Q: The target is PtsN, a PTS IIA-like nitrogen-regulatory protein from Sebaldella, and this sequence may be only one domain of it.
Target sequence: MLNNFLDNRCIELKSNYDSYEDLITNVSRELLKYGYVKESFLENILGREKQYPTGFELGGKYNIAIPHTDMENVLKPVIYIVVLDRPVMFKSAEDGKSDISVDIVFVISLNEKDKHIVVLEELMKIFSKNDLIEKIKNSEDKDELIRLIYEEE
The starting binder is a nanobody, numbered here straight along its chain.
Starting sequence: QVQLVETGGGLVQAGGSLRLSCAASGNISSLNTVGWYRQAPGKQRELVAAITRDGSTNYADSVQGRFTISRDNAKNAVYLQMNSLTPEDTAVYFCNAWKIDEDDPSYVGLYWGQGTQVTVSS

This is the structural model for those sequences.
Amino acid sequence: MLNNFLDNRCIELKSNYDSYEDLITNVSRELLKYGYVKESFLENILGREKQYPTGFELGGKYNIAIPHTDMENVLKPVIYIVVLDRPVMFKSAEDGKSDISVDIVFVISLNEKDKHIVVLEELMKIFSKNDLIEKIKNSEDKDELIRLIYEEE
Amino acid sequence: QVQLVETGGGLVQAGGSLRLSCAASGNISSLNTVGWYRQAPGKQRELVAAITRDGSTNYADSVQGRFTISRDNAKNAVYLQMNSLTPEDTAVYFCNAWKIDEDDPSYVGLYWGQGTQVTVSS
């Protein structure tokens, strides 16, 4: 379940970044610091986001992105969640060209193919619940955010 | 690319029923999650119902008990059965679908249909 991939240290609330590059760089450094990823992770996830963008419009108030890279760059599985104070622009996963104002970023760091699919399917359930996304966006407490995700399993 | 087409919208009296259909250009059984959303004039688009690949369903509180989402792989469609309709259900209804590439799960798509109008008269 998703809760097995959450870590209080890997949640940012009300964060501000000037660009998706700055966001991904900061998250990658934190993941490296905590031993979740190899040194190669930053270069690869940033390059992948440029080539295969992950911005998604969910149909409600808030949009998301799911930056990720090849499993070979990951040592231990985790999802790093960044709840943004103001939106950061990502390119659309659909057309690779359109700008998406992203409000919540889920940096996915997984090292097993079968778990990757399961995690994505569980995230899709969360993404389809506008009320839950709004509660996550407005969270002021990391433990509350984790409980919100846990209770929706 | 997945193309989604909604059909079954129309005008219906309050208390009536409609059945919406969402057809996919490929095999609908390959889609990970299919959802129905609606957007009334001046409102944001909202989830109505979703069905996962394994058949699990999720409904908005406002339609629970009145609407049923189902998937029929033999007919290659996802349906939304809407019963006990009220004027508050008047909206453009959209289907969408998430798809994970089974050969490379790093590729995730989200696809939207064009929408079908549902109008419920008093």
């Amino acid at each position: 379940m998703l809760n097995n991939f959450l870590d209080n240290r890997c949640i940012e609330l009300k964060s501000n970044y000037d660009s998706y590059e700055d966001l991904i760089t900061n998250v990658s450094r934190e993941l490296l610091k905590y031993g979740y990823v190899k040194e190669s992770f930053l270069e690869n996830i940033l390059g992948r986001e440029k080539q295969y963008p992950t911005g998604f419009e969910l149909g409600g108030k808030y949009n998301i992105a799911i930056p990720h890279t090849d499993m070979e760059n990951v040592l231990k599985p985790v999802i790093y969640i960044v709840v943004l104070d103001r939106p950061v622009m990502f390119k659309s996963a659909e057309d690779g060209k359109s700008d998406i104002s992203v409000d919540i970023v889920f940096v996915i760091s997984l090292n097993e193919k079968d778990k990757h699919i399961v995690v994505l399917e569980e995230l899709m359930k969360i993404f389809s619940k506008n009320d839950l996304i709004e509660k996550i966006k407005n969270s002021e407490d990391k433990d509350e955010l984790i409980r919100l995700i846990y209770e929706e399993e | 690319q997945v193309q989604l087409v909604e059909t079954g919208g129309g005008l219906v009296q309050a208390g009536g029923s409609l059945r919406l259909s969402c057809a996919a250009s490929g095999n609908i059984s390959s889609l990970n999650t299919v959802g129905w959303y609606r957007q009334a004039p001046g409102k944001q688009r909202e989830l109505v119902a979703a069905i996962t690949r394994d058949g699990s369903t999720n409904y908005a509180d406002s339609v629970q008990g009145r609407f049923t989402i189902s998937r029929d792989n033999a007919k290659n469609a996802v349906y939304l059965q809407m019963n006990s309709l009220t004027p508050e259900d008047t909206a453009v209804y959209f289907c969408n679908a998430w798809k994970i590439d089974e050969d490379d799960p790093s590729y995730v798509g989200l696809y939207w249909g064009q929408g079908t109008q549902v109008t419920v008269s008093s």
How does it sit?

A: Mostly on its third loop, CDR3, with help from the framework. The binder's W98 reaches the target's F56, L58, M124 and F127, while I100 and V108 share a greasy patch that includes L120. P105 rests near K113, H116 and I117. In CDR1, N32 hydrogen-bonds to the target's E121; in CDR2, N58 lies against K129. Framework residues Q44, R45 and W112 border the loop at G59 and K61. The structures here, like every verdict on binding, come from computation and not from the bench.

Q: The first candidate changes two CDR3 residues, I100→Y/P105→Y. In the parent, I100 touches the target's L120 and M124, and P105 touches K113, H116 and I117. Is this pair something I'd regret ordering, binding-wise?

A: Probably; binding is predicted to get worse, so the parent stays. Y100 now meets only I117, giving up L120 and M124. Y105 keeps K113 and H116, reaches M71 and adds a backbone hydrogen bond to H116. The larger, more polar Y100 may suit the greasy patch less well, but the two swaps came together and can't be judged separately.

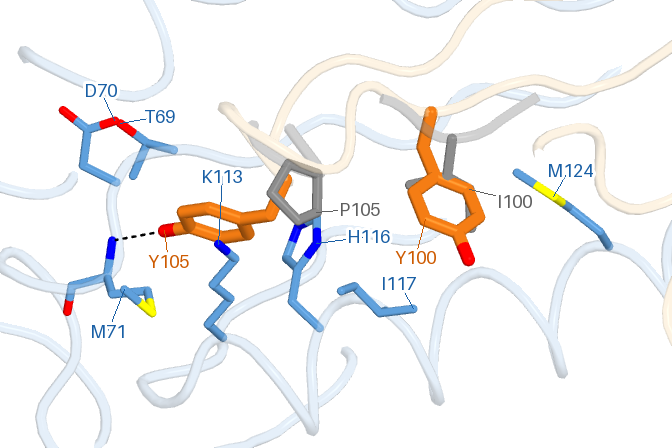
I100→Y/P105→Y, with the old side chains in gray, the new ones in orange and target residues, including K113, H116, I117 and M124, in blue. The close-ups each come from a single predicted structure, whose polar contacts are dashed; the discussion ignores those that don't recur across predictions.

Q: Next is N58→R in CDR2, where N58 rests on the target's K129. Should I expect a boost in binding?

A: Yes, a large boost is predicted, and this candidate becomes the parent. R58 lies along K125 and hydrogen-bonds to S128. The longer side chain probably helps by gaining that hydrogen bond; being beside a lysine offers no obvious charge benefit.

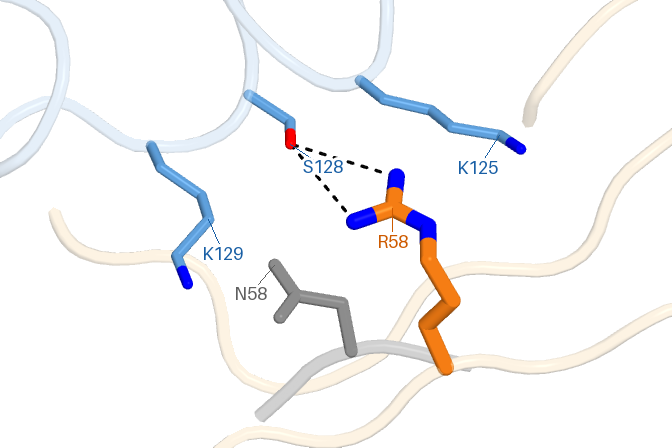
N58→R beside the target's K125, S128 and K129.

Q: Now CDR1: N32→D. N32 hydrogen-bonds to the target's E121. Does the swap make this a better binder?

A: No, a much worse one by prediction, and the parent stays. D32 loses the hydrogen bond and sits near E121 with the same negative charge, though it does touch M124. Repulsion between the two acids is the likely reason. Q44 also loses its contacts with G60 and N130.

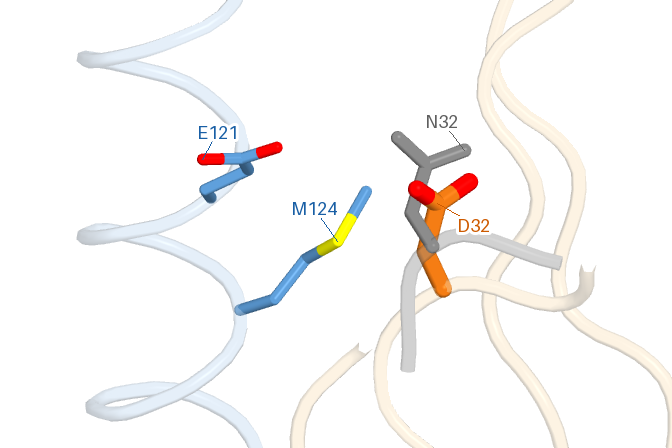
N32→D near the target's E121 and M124.

Q: E102→S is a CDR3 swap. E102 only grazes the target's K113. Is it correct to say that this candidate outperforms the parent in binding the target?

A: Incorrect; predicted performance is on par, and the parent stays. S102 makes the same glancing contact with K113. With so little contact before or after, there may be little here to gain or lose.

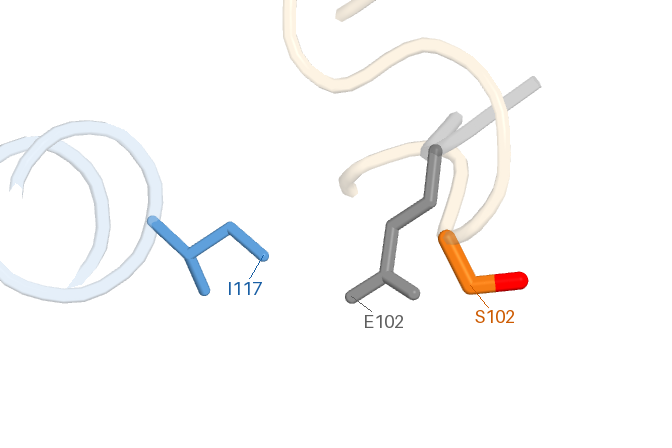
E102→S, drawn with the target's I117.

Q: Take the same position to an aromatic, then: E102→F, again starting from a residue that just skims K113. Would I regret ordering it, binding-wise?

A: Probably; binding is predicted to be much worse, and the parent stays. F102 does find the target's I117, but elsewhere Y37 leaves S128 and Q44 loses G60 and its hydrogen bond to the backbone of K61. Perhaps the bulky ring is accommodated only at the expense of those framework contacts.

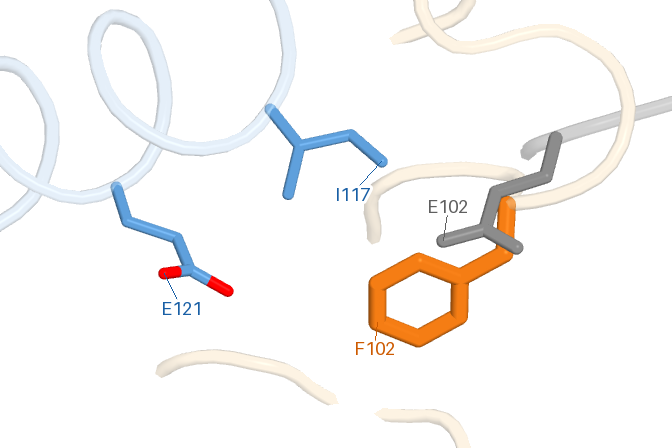
E102→F near the target's I117 and E121.

Q: The next candidate pairs W98→Y/V108→L in CDR3. W98 touches the target's F56, M124 and F127; V108 touches F56, I66 and L120. Should I expect a boost?

A: No, expect a steep decline, according to the prediction. The parent stays. Y98 hydrogen-bonds to E121 and keeps M124, but loses F56 and F127. L108 holds F56 and I66 while trading L120 for M124. The smaller, more polar ring at 98 plausibly fills the greasy surface less well, though the pair doesn't show how much each swap contributes.

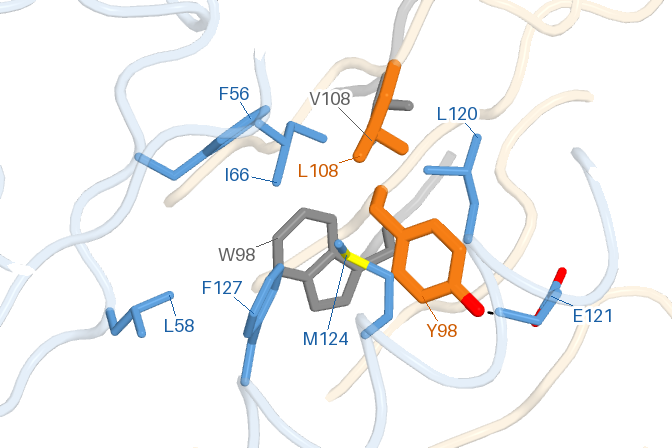
W98→Y/V108→L among the target's F56, L58, I66, L120, E121, M124 and F127.

Q: What about V108→A alone? V108 still sits against the target's F56, I66 and L120. Does the swap make this a better binder?

A: No, a far worse one in the predictions, so the parent stays. A108 has only slight contact with F56, A93 and M124. The likely cause is lost greasy surface, since alanine is too small to replace what valine covers. Q44 and Y37 also lose framework contacts.

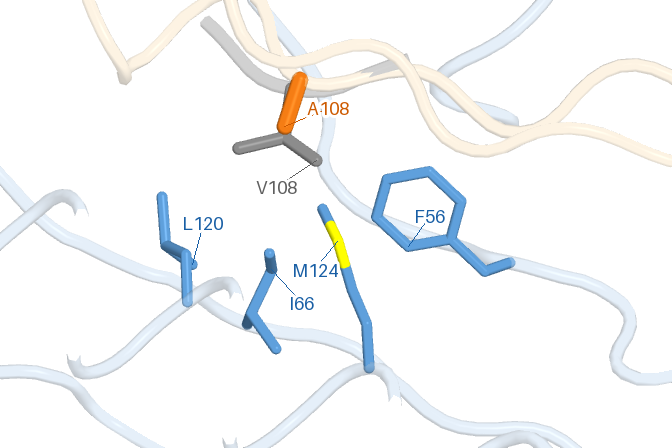
V108→A facing the target's F56, I66, L120 and M124.

Q: Back to position 100, this time I100→H by itself. I100 touches the target's I117, L120 and M124. Is it correct to say that this candidate outperforms the parent?

A: Incorrect; it is predicted to underperform, and the parent stays. H100 keeps all three contacts and adds E121, while R53 gains a salt bridge to E121. Contact count therefore doesn't explain the result. One possibility is that a polar ring is a poorer match than isoleucine for this mostly greasy patch.

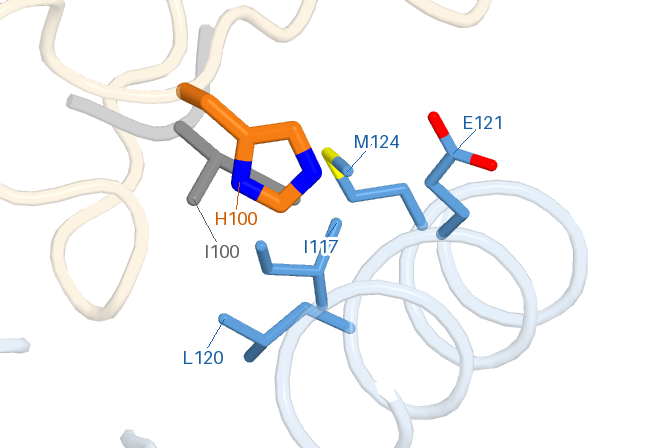
I100→H beside the target's I117, L120, E121 and M124.

Q: Another pair: L31→F/S106→Y. L31, in CDR1, has no steady contact with the target. S106, in CDR3, offers a backbone hydrogen bond to R48. Would I regret ordering this one, binding-wise?

A: No; binding is predicted to improve, and this candidate becomes the parent. F31 still has no steady contact. Y106 keeps the backbone bond to R48, adds another to H68, and lays its ring against H68, H116 and L120. That new aromatic contact is a plausible source of the gain, but the pair leaves F31's share unknown.

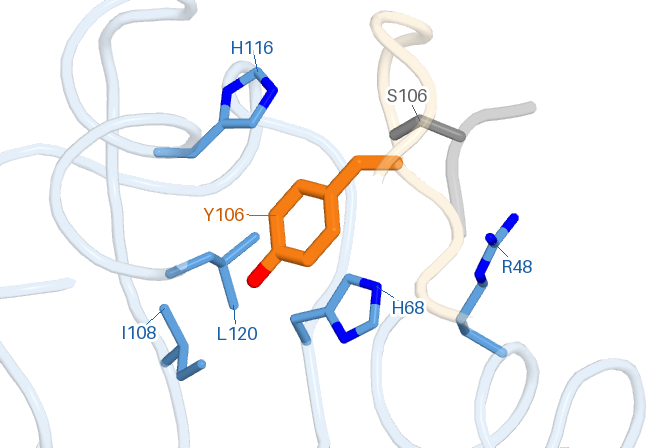
S106→Y from the paired candidate, near the target's R48, H68, I108, H116 and L120.

Q: On this new parent, try E102→S again. E102 now skims the target's K113 and I117. Should I expect a boost?

A: Yes, a boost is predicted this time, and the candidate becomes the parent. S102 itself has only glancing contact with D114, H116 and I117. Around it, N32 touches E121, R58 regains K125, and D101 makes a backbone hydrogen bond to H116. The small serine may let the surroundings settle better, but its own contacts don't explain why the swap helps here and not earlier.

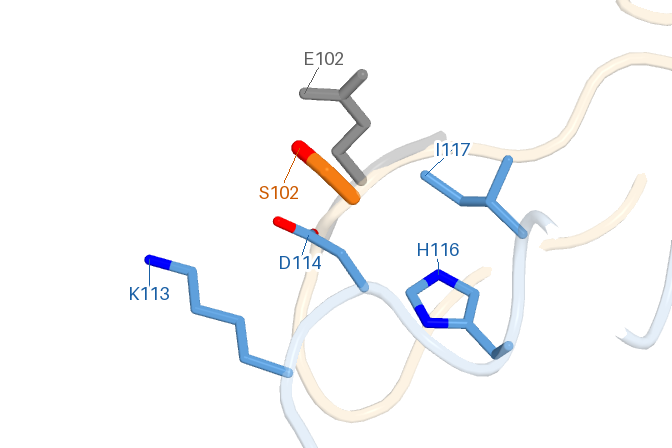
E102→S near the target's K113, D114, H116 and I117.

Q: L110→F is next, late in CDR3, where L110 rests on the target's F56. Does it make this a better binder?

A: No, a worse one by prediction, and the parent stays. F110 keeps F56 and adds L58, so its own contacts don't explain the decline. Elsewhere W98 loses L58 and N32 loses its contact with E121; the larger ring may be crowding its neighbours.

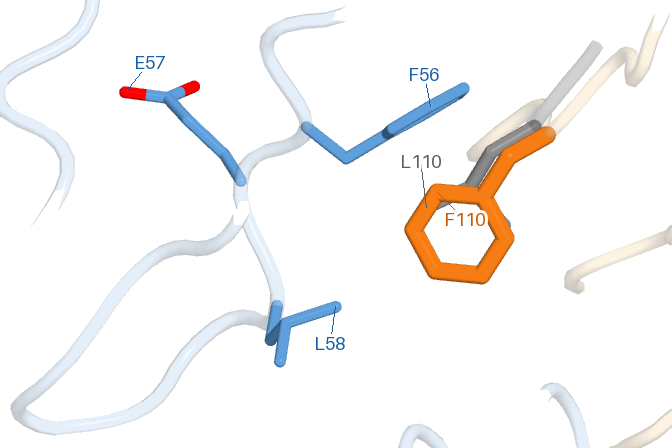
L110→F beside the target's F56, E57 and L58.

Q: Now N32→D/P105→A. N32 both hydrogen-bonds to and rests on the target's E121, and P105 now touches R48, T69 and D70. Is it correct to say that this candidate outperforms the parent?

A: Incorrect; it is predicted to fall far short, and the parent stays. D32 again places a negative charge close to E121, which probably hurts. A105 gives up the three side-chain contacts but makes a backbone hydrogen bond to R48. How much the alanine matters can't be told from this pair.

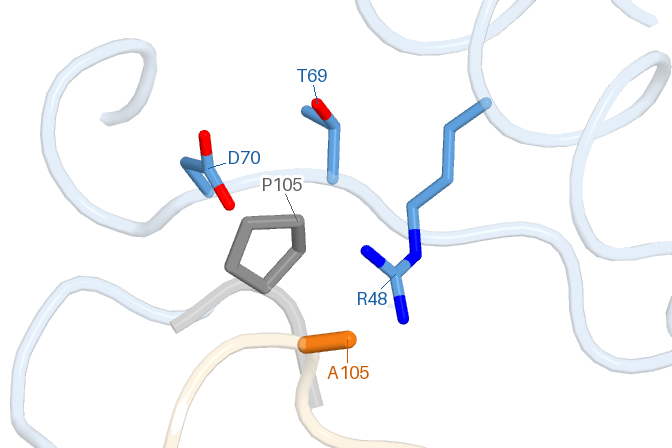
P105→A from the paired candidate, near the target's R48, T69 and D70.

Q: Consider R58→Y in CDR2. R58 touches the target's K125 and hydrogen-bonds to S128. Would I regret ordering it, binding-wise?

A: Probably; binding is predicted to get much worse, and the parent stays. Y58 rests on K129 instead, losing K125 and the S128 hydrogen bond. That lost bond is a likely reason, and Q44 and R45 lose contacts nearby as well.

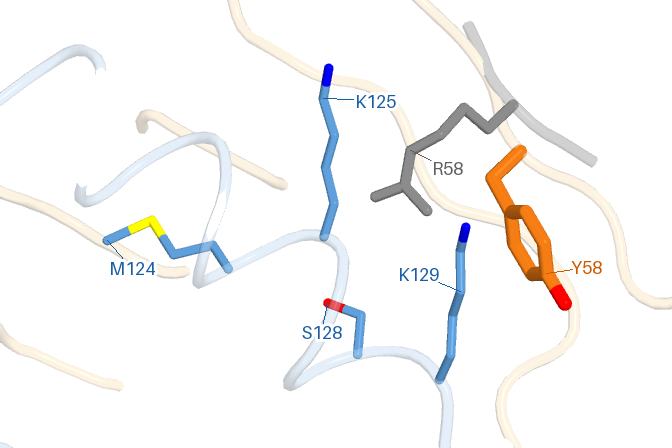
R58→Y near the target's M124, K125, S128 and K129.

Q: Y107→S, in CDR3, removes a side chain that hydrogen-bonds to the backbone of the target's A93. Should I expect a boost?

A: No, expect a large drop, as modelled, and the parent stays. S107 only brushes R48 and H68. The shorter side chain no longer makes the A93 bond, a likely part of the cost; D101 and D104 also lose hydrogen bonds.

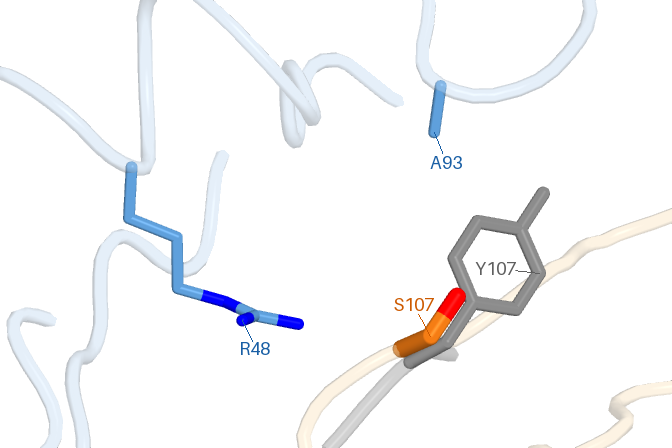
Y107→S near the target's R48 and A93.

Q: With serine now at 102, S102→Y brings in an aromatic. S102 has only light contact with the target's D114, H116 and I117. Does this make a better binder?

A: No, a far worse one by prediction, so the parent stays. Y102 touches I117 and hydrogen-bonds to E121, yet N32 loses its contact with E121, and Q44 loses G60 and N130. As with phenylalanine here, bulk may be displacing useful neighbours.

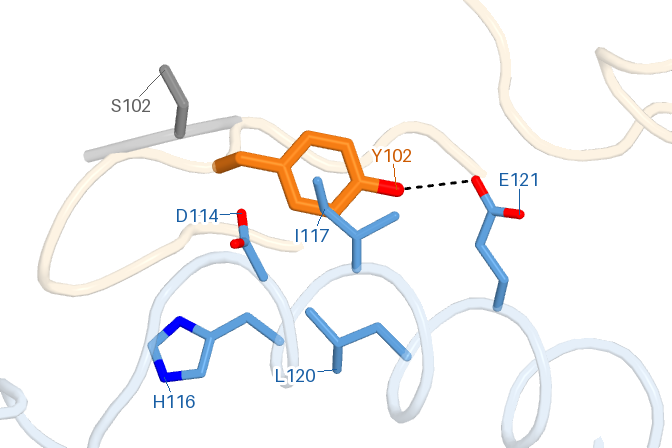
S102→Y near the target's D114, H116, I117, L120 and E121.

Q: And Y106→K? Y106 has backbone hydrogen bonds to the target's R48 and H68, and its ring rests on H68, H116 and L120. Is it correct to say that this candidate outperforms the parent?

A: Incorrect; it is predicted to underperform badly, and the parent stays. K106 keeps both backbone bonds and forms a salt bridge with D70, but its positive charge sits close to R48 and the contacts with H68, H116 and L120 are gone. Losing the aromatic surface probably outweighs the new salt bridge.

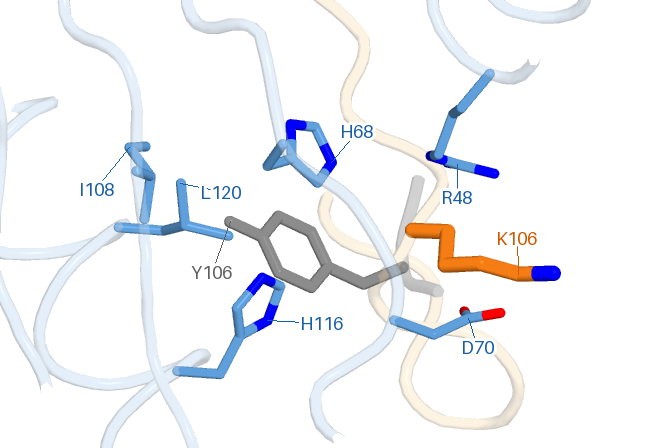
Y106→K among the target's R48, H68, D70, I108, H116 and L120.

Q: So which design finishes on top?

A: The last parent, carrying L31→F, N58→R, E102→S and S106→Y. Its binding is predicted to be far better than the starting design's.
Final sequence: QVQLVETGGGLVQAGGSLRLSCAASGNISSFNTVGWYRQAPGKQRELVAAITRDGSTRYADSVQGRFTISRDNAKNAVYLQMNSLTPEDTAVYFCNAWKIDSDDPYYVGLYWGQGTQVTVSS

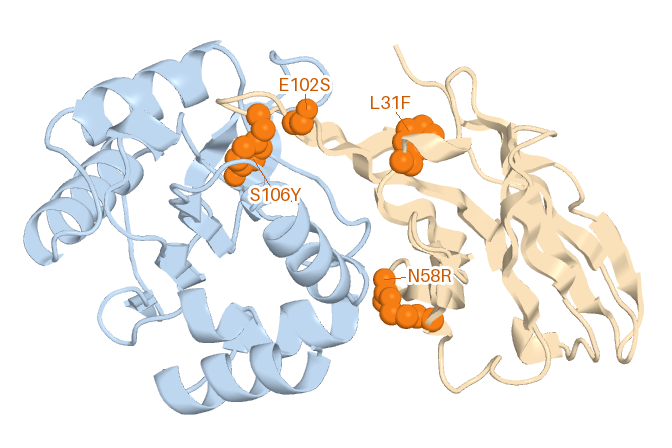
The whole final complex, with the target in pale blue, the binder in pale orange and the side chains that differ from the start as orange spheres.

Q: What does this target want from a binder?

A: The predictions favor a greasy CDR3 core against F56, I66, L120 and M124. Keep valine at 108, since alanine is much worse alone. Keep isoleucine at 100: histidine is worse alone, and tyrosine does no better in a pair. Tryptophan at 98 looks valuable, but its only replacement came alongside another swap. Leucine at 110 is preferred to phenylalanine.

Around that core, position 106 favors an aromatic that can cover H68, H116 and L120; lysine there is much worse. Position 107 favors tyrosine, which can hydrogen-bond to the A93 backbone. At 58, arginine, with its hydrogen bond to S128, is favored over both asparagine and tyrosine.

At 32, keep a neutral side chain that can hydrogen-bond to E121, and avoid an acid. At 102, stay small: serine ranges from neutral to helpful depending on the parent, while both aromatics are much worse. Proline at 105 and phenylalanine at 31 remain open questions, because neither position was changed alone. Above all, an added contact isn't enough if it costs the contacts around it.